The starting design is a nanobody that sits against a CENP-V/GFA domain-containing protein from Roseobacteraceae, using all three CDR loops and a little framework.

Target: MEELNGRCLCGQVTWTSEGTVLWSGICHCESCRRANAAPMVPFFGVPRAELRINGRLSTYASSVGVERGFCAECGAPVYYKNEKWPEETHLMSLTLDDPNRVPPREHYHWAERVVWEGGAAFLPKHDASAETTK

Starting nanobody: QVQLQESGGGLVQAGGSLRLSCTTSGFTIPETFISWFRQAPGEEREFVGAIFVARGSTYYADSVKGRFTISRDNAKNTFYLQMNSLKTEDTAVYYCAARVEGRGGPFEFYYWGQGTQVTVSS

Numbering runs sequentially along each chain, not by an antibody scheme. The binder's CDR1 lies against target L22, P47 and E87, while CDR2 reaches toward target E18, T20 and E50. CDR3 covers the target loop from W85 to E88 and nearby strand residues. Every structure and binding effect described here is computed, not measured. Each trial edits the best design so far, called the parent.

Problem: Binder F52 in CDR2 rests on target T20, L22 and P47, and binder E108 in CDR3 lies against target W85. What does F52L/E108S do?

Solution: Predicted affinity increases, and this variant becomes the parent. L52 still touches target T20 and L22, while S108 makes a backbone hydrogen bond to target W85. Smaller side chains may let the loops settle better, but neither edit can be credited alone.

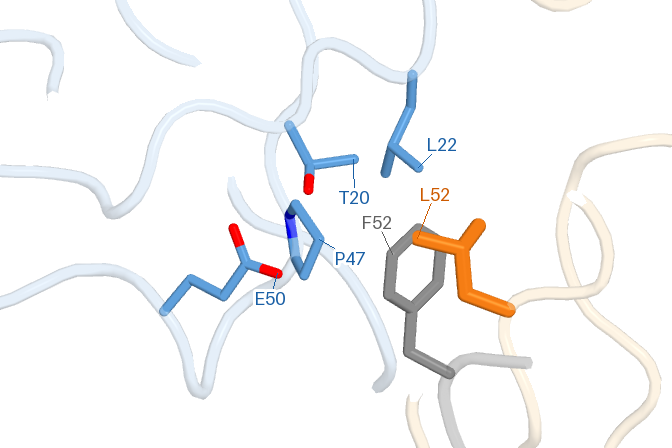
F52L beside target T20, L22, P47 and E50, with the old side chain gray, the new one orange and target residues blue. Each close-up shows one of several predicted models, with close polar atoms joined by dashes; some don't hold up in repeat predictions, and the text doesn't count them.

Problem: Binder F33 in CDR1 nestles against target L22, P47 and E87. How does F33H, a smaller, polar ring, fare?

Solution: It is predicted to impair binding severely, so the parent stays. No reliable pose emerges. Histidine probably covers the nonpolar leucine and proline less well than phenylalanine does.

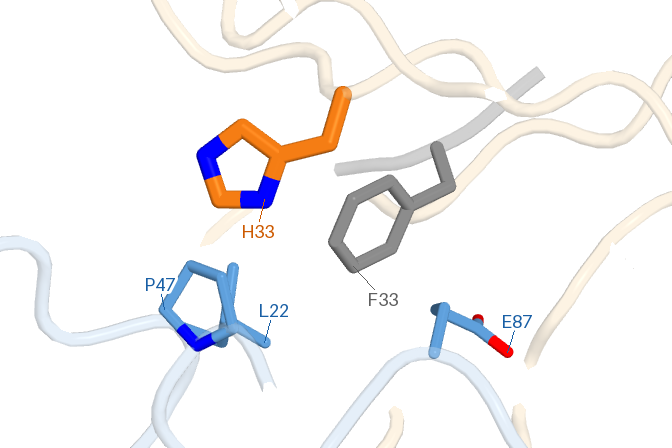
F33H with target L22, P47 and E87.

Problem: What if F33N puts a short amide against those same three target residues?

Solution: Predicted affinity decreases sharply, and F33 is kept. The binder cannot be placed with confidence. Asparagine is likely too small and polar to replace the ring.

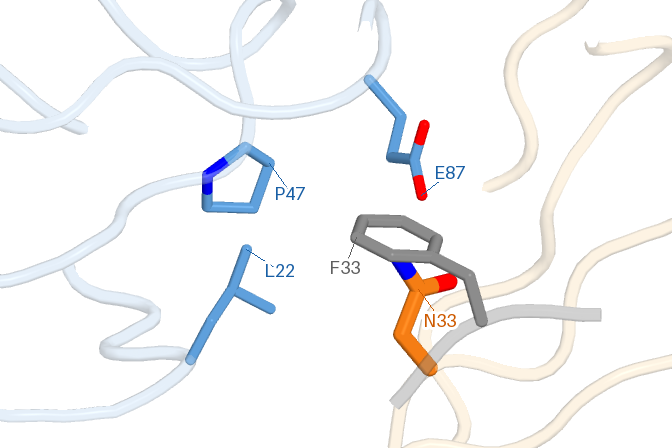
F33N near target L22, P47 and E87.

Problem: F33Q/G104P pairs a longer amide at that site with a proline in CDR3, where binder G104 only grazes target L22, W23 and Y108. What follows?

Solution: The pair is predicted to impair binding greatly and is dropped. The pose is uncertain. Losing the phenyl ring may be enough to explain this, though proline could also distort CDR3.

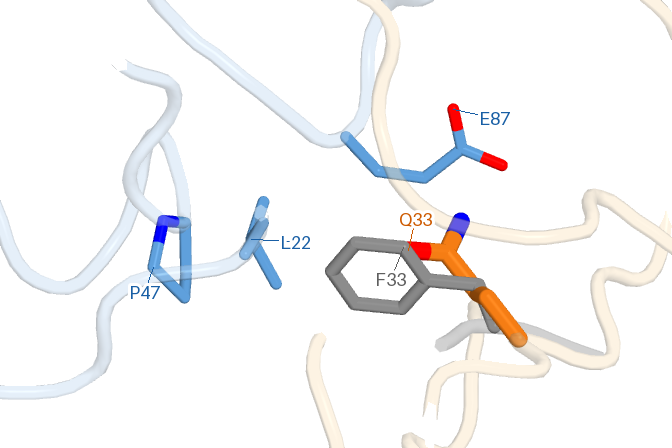
F33Q laid onto the parent's pose, with target L22, P47 and E87.

Problem: Binder Y110 in CDR3 touches target W85 and hydrogen-bonds to target E87, which binder F33 also contacts. What is the effect of F33Y/Y110I?

Solution: Predicted affinity decreases by a wide margin, and the parent stands. Y33 keeps the ring's contacts and adds a hydrogen bond to the backbone of target E87, but I110 makes no lasting contact. The pose shifts, and binder S35 also loses its hydrogen bond to E87. Disruption around this glutamate is a plausible cause, and either edit could contribute.

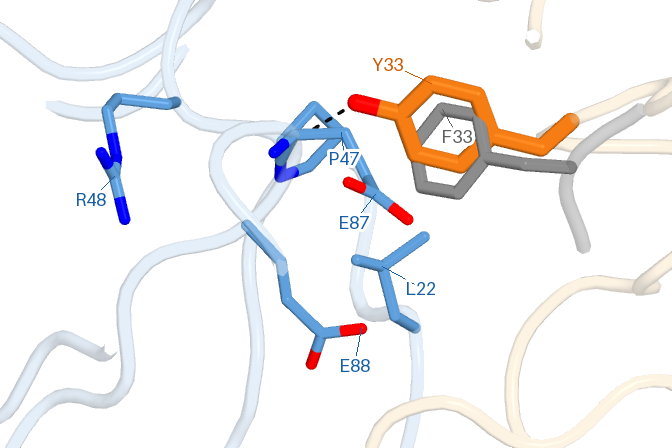
F33Y among target L22, P47, R48, E87 and E88.

Problem: Binder E101 in CDR3 has no stable contact with the target. Does E101I matter?

Solution: The edit is predicted to improve binding and is carried forward. I101 now packs against target L22, and binder S57 gains a hydrogen bond to target E50. The benefit could come from the nonpolar contact or from removing a negative charge near target E88.

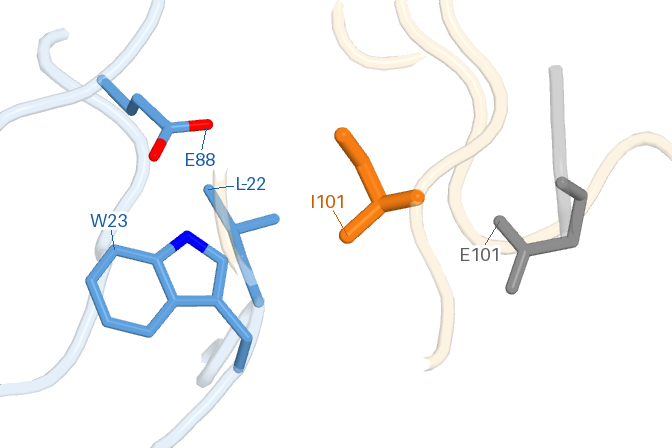
E101I with target L22, W23 and E88, the old binder laid onto the new pose.

Problem: In CDR3, binder R99 leans on target W85 and forms salt bridges with target E87 and E88, while binder G105 skims target W23, E106 and Y108. What comes of R99E/G105L?

Solution: Predicted affinity decreases steeply, and neither edit is kept. There is no trustworthy pose to inspect. Glutamate would likely repel the two target acids, and leucine may crowd the loop, but this trial cannot separate those effects.

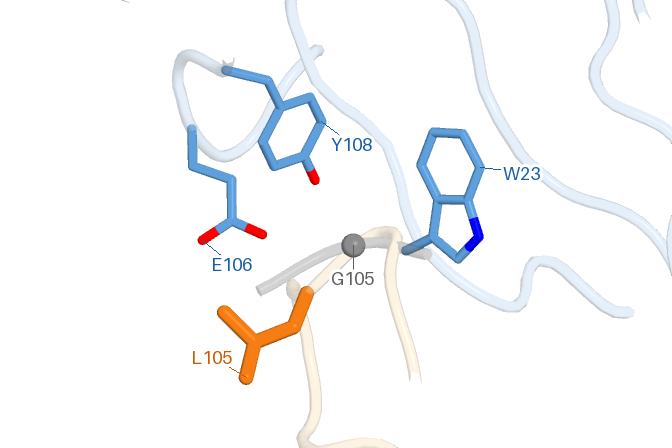
G105L laid onto the parent's pose, with target W23, E106 and Y108.

Problem: Binder I101 sits against target L22. What happens with the polar but uncharged I101Q?

Solution: Predicted affinity is about the same, so I101 stays. Q101 only brushes target L22 and E88. Since the lost packing costs little, the earlier gain may owe more to removing glutamate's charge than to adding isoleucine.

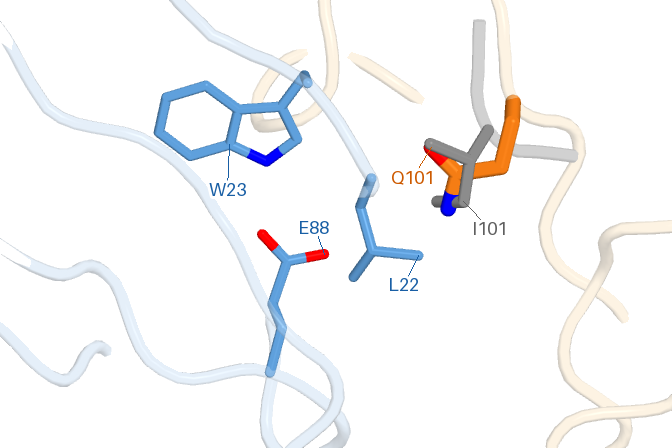
I101Q beside target L22, W23 and E88.

Problem: Binder Y59 in CDR2 lies along target R48 and A49. What does removing its hydroxyl with Y59F do?

Solution: Predicted affinity decreases, and tyrosine is retained. F59 keeps target A49 but trades R48 for P86. The hydroxyl may suit this polar helix, having bonded to target E50 in an earlier parent, though the present parent shows no such bond.

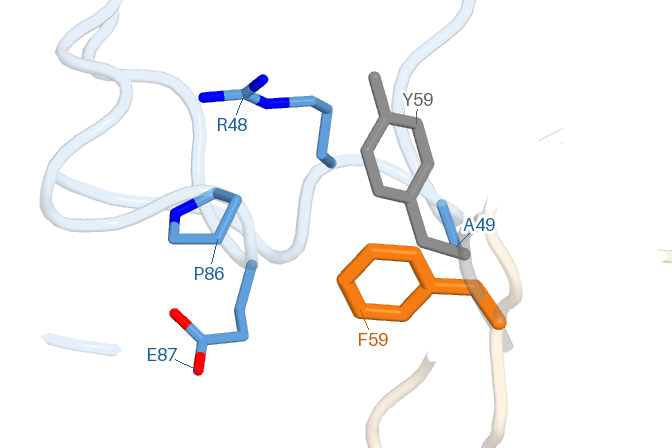
Y59F with target R48, A49, P86 and E87.

Problem: Binder S57 in CDR2 hydrogen-bonds to target E50. How does a positive charge, through S57R, compare?

Solution: Predicted binding is essentially unchanged, and the parent remains. R57 forms salt bridges with target E18 and E50, while binder R55 loses its own bridge to E50. The arginines seem to compete for one acidic patch, which would offset the gain.

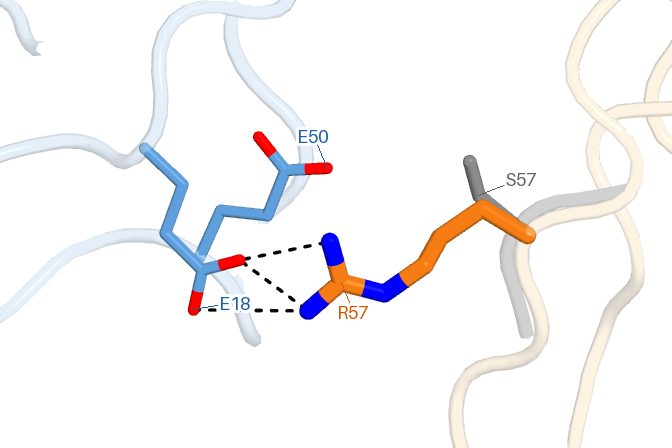
S57R with target E18 and E50, the old binder laid onto the new pose.

Problem: F33V offers target L22, P47 and E87 a branched, nonpolar side chain in place of the binder's ring. What is the result?

Solution: A large decrease in predicted affinity leaves F33 in place. No dependable pose is found. Being hydrophobic is apparently not enough, and valine probably lacks the reach and flat face of the ring.

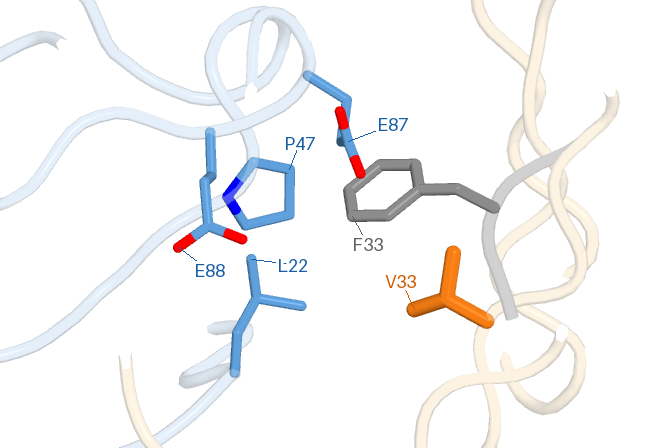
F33V near target L22, P47, E87 and E88.

Problem: Binder E31 in CDR1 makes no consistent contact with the target. What does E31P change?

Solution: Predicted affinity increases, making this the new parent. P31 has no steady target partner either, so contacts do not explain the gain. Proline may stiffen the loop that carries binder F33, or shedding a negative charge may help near an acidic surface.

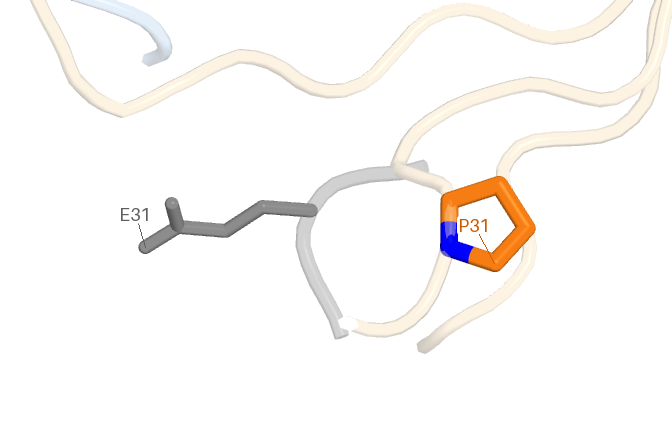
E31P, the old binder laid onto the new pose, with no target residue close enough to draw.

Problem: Binder F33 and I101 both touch target L22, and F33 also meets target P47 and E87. How does F33Y/I101N perform?

Solution: Together the edits are predicted to impair binding strongly, and both are discarded. Y33 hydrogen-bonds to the backbone of target E87 but leaves L22 and P47, while N101 scarcely reaches L22. Because glutamine is tolerated at binder position 101, tyrosine is the likelier cause, although it is not tested alone.

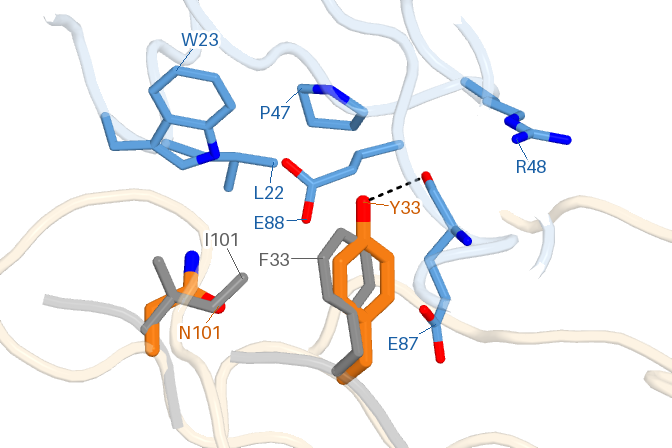
F33Y/I101N among target L22, W23, P47, R48, E87 and E88.

Problem: Binder F33 touches the acidic target E87 as well as L22 and P47. What does the positive charge of F33R bring?

Solution: Predicted affinity decreases drastically, so the parent is unchanged. The pose cannot be trusted. Any attraction to target E87 presumably fails to repay the lost nonpolar packing.

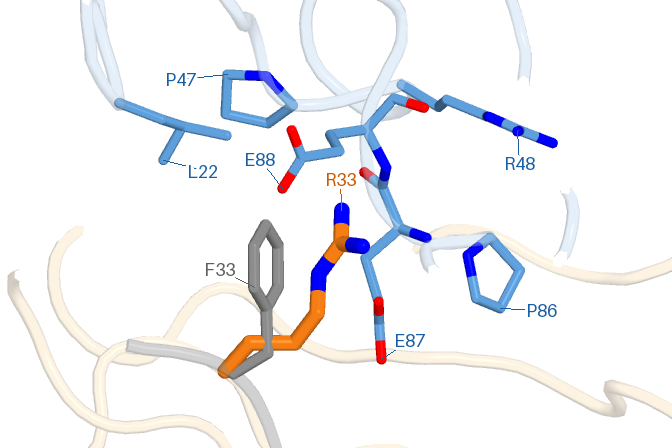
F33R laid onto the parent's pose, with target L22, P47, R48, P86, E87 and E88.

Problem: Binder Y110 presses against target E87 and hydrogen-bonds to it. What about Y110H?

Solution: Predicted affinity holds roughly level, and Y110 is kept. H110 makes both kinds of contact with target E87, suggesting that either ring with a hydrogen-bond donor can serve.

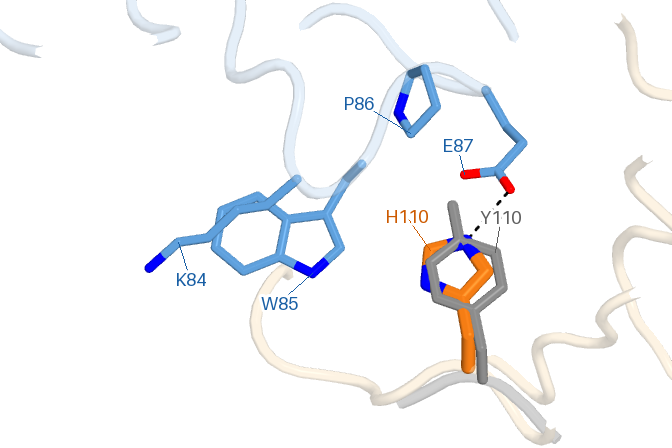
Y110H beside target K84, W85, P86 and E87.

The best design of the series carries E31P/F52L/E101I/E108S. Its interface is modelled with confidence, and its predicted affinity is far higher than that of the start.

Final nanobody: QVQLQESGGGLVQAGGSLRLSCTTSGFTIPPTFISWFRQAPGEEREFVGAILVARGSTYYADSVKGRFTISRDNAKNTFYLQMNSLKTEDTAVYYCAARVIGRGGPFSFYYWGQGTQVTVSS

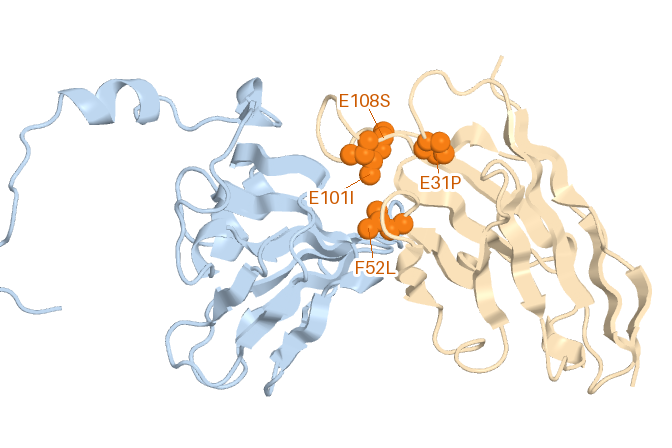
The whole final complex, with the target pale blue, the binder pale orange and side chains that differ from the start as orange spheres.

Against this target, the predictions favor phenylalanine at binder position 33, spanning target L22, P47 and E87. They also favor surrounding target E87 with binder partners: S35 as a hydrogen-bond donor, R99 as a positive charge that also reaches target E88, and tyrosine or histidine at 110. Binder P106 fits among target W23, W85, H90 and Y108, and binder R55 pairs with target E18 and E50, though neither position is varied here. The binder's preferred supporting residues are tyrosine at 59, proline at 31, an uncharged side chain at 101, and L52 together with S108.

The predictions argue against smaller, polar or charged residues at binder position 33 and against removing the hydroxyl of Y59. On the weaker evidence of paired edits, they also disfavor Y33, an acid at 99 combined with bulk at 105, and losing the donor at 110. A second arginine at 57 adds no predicted benefit.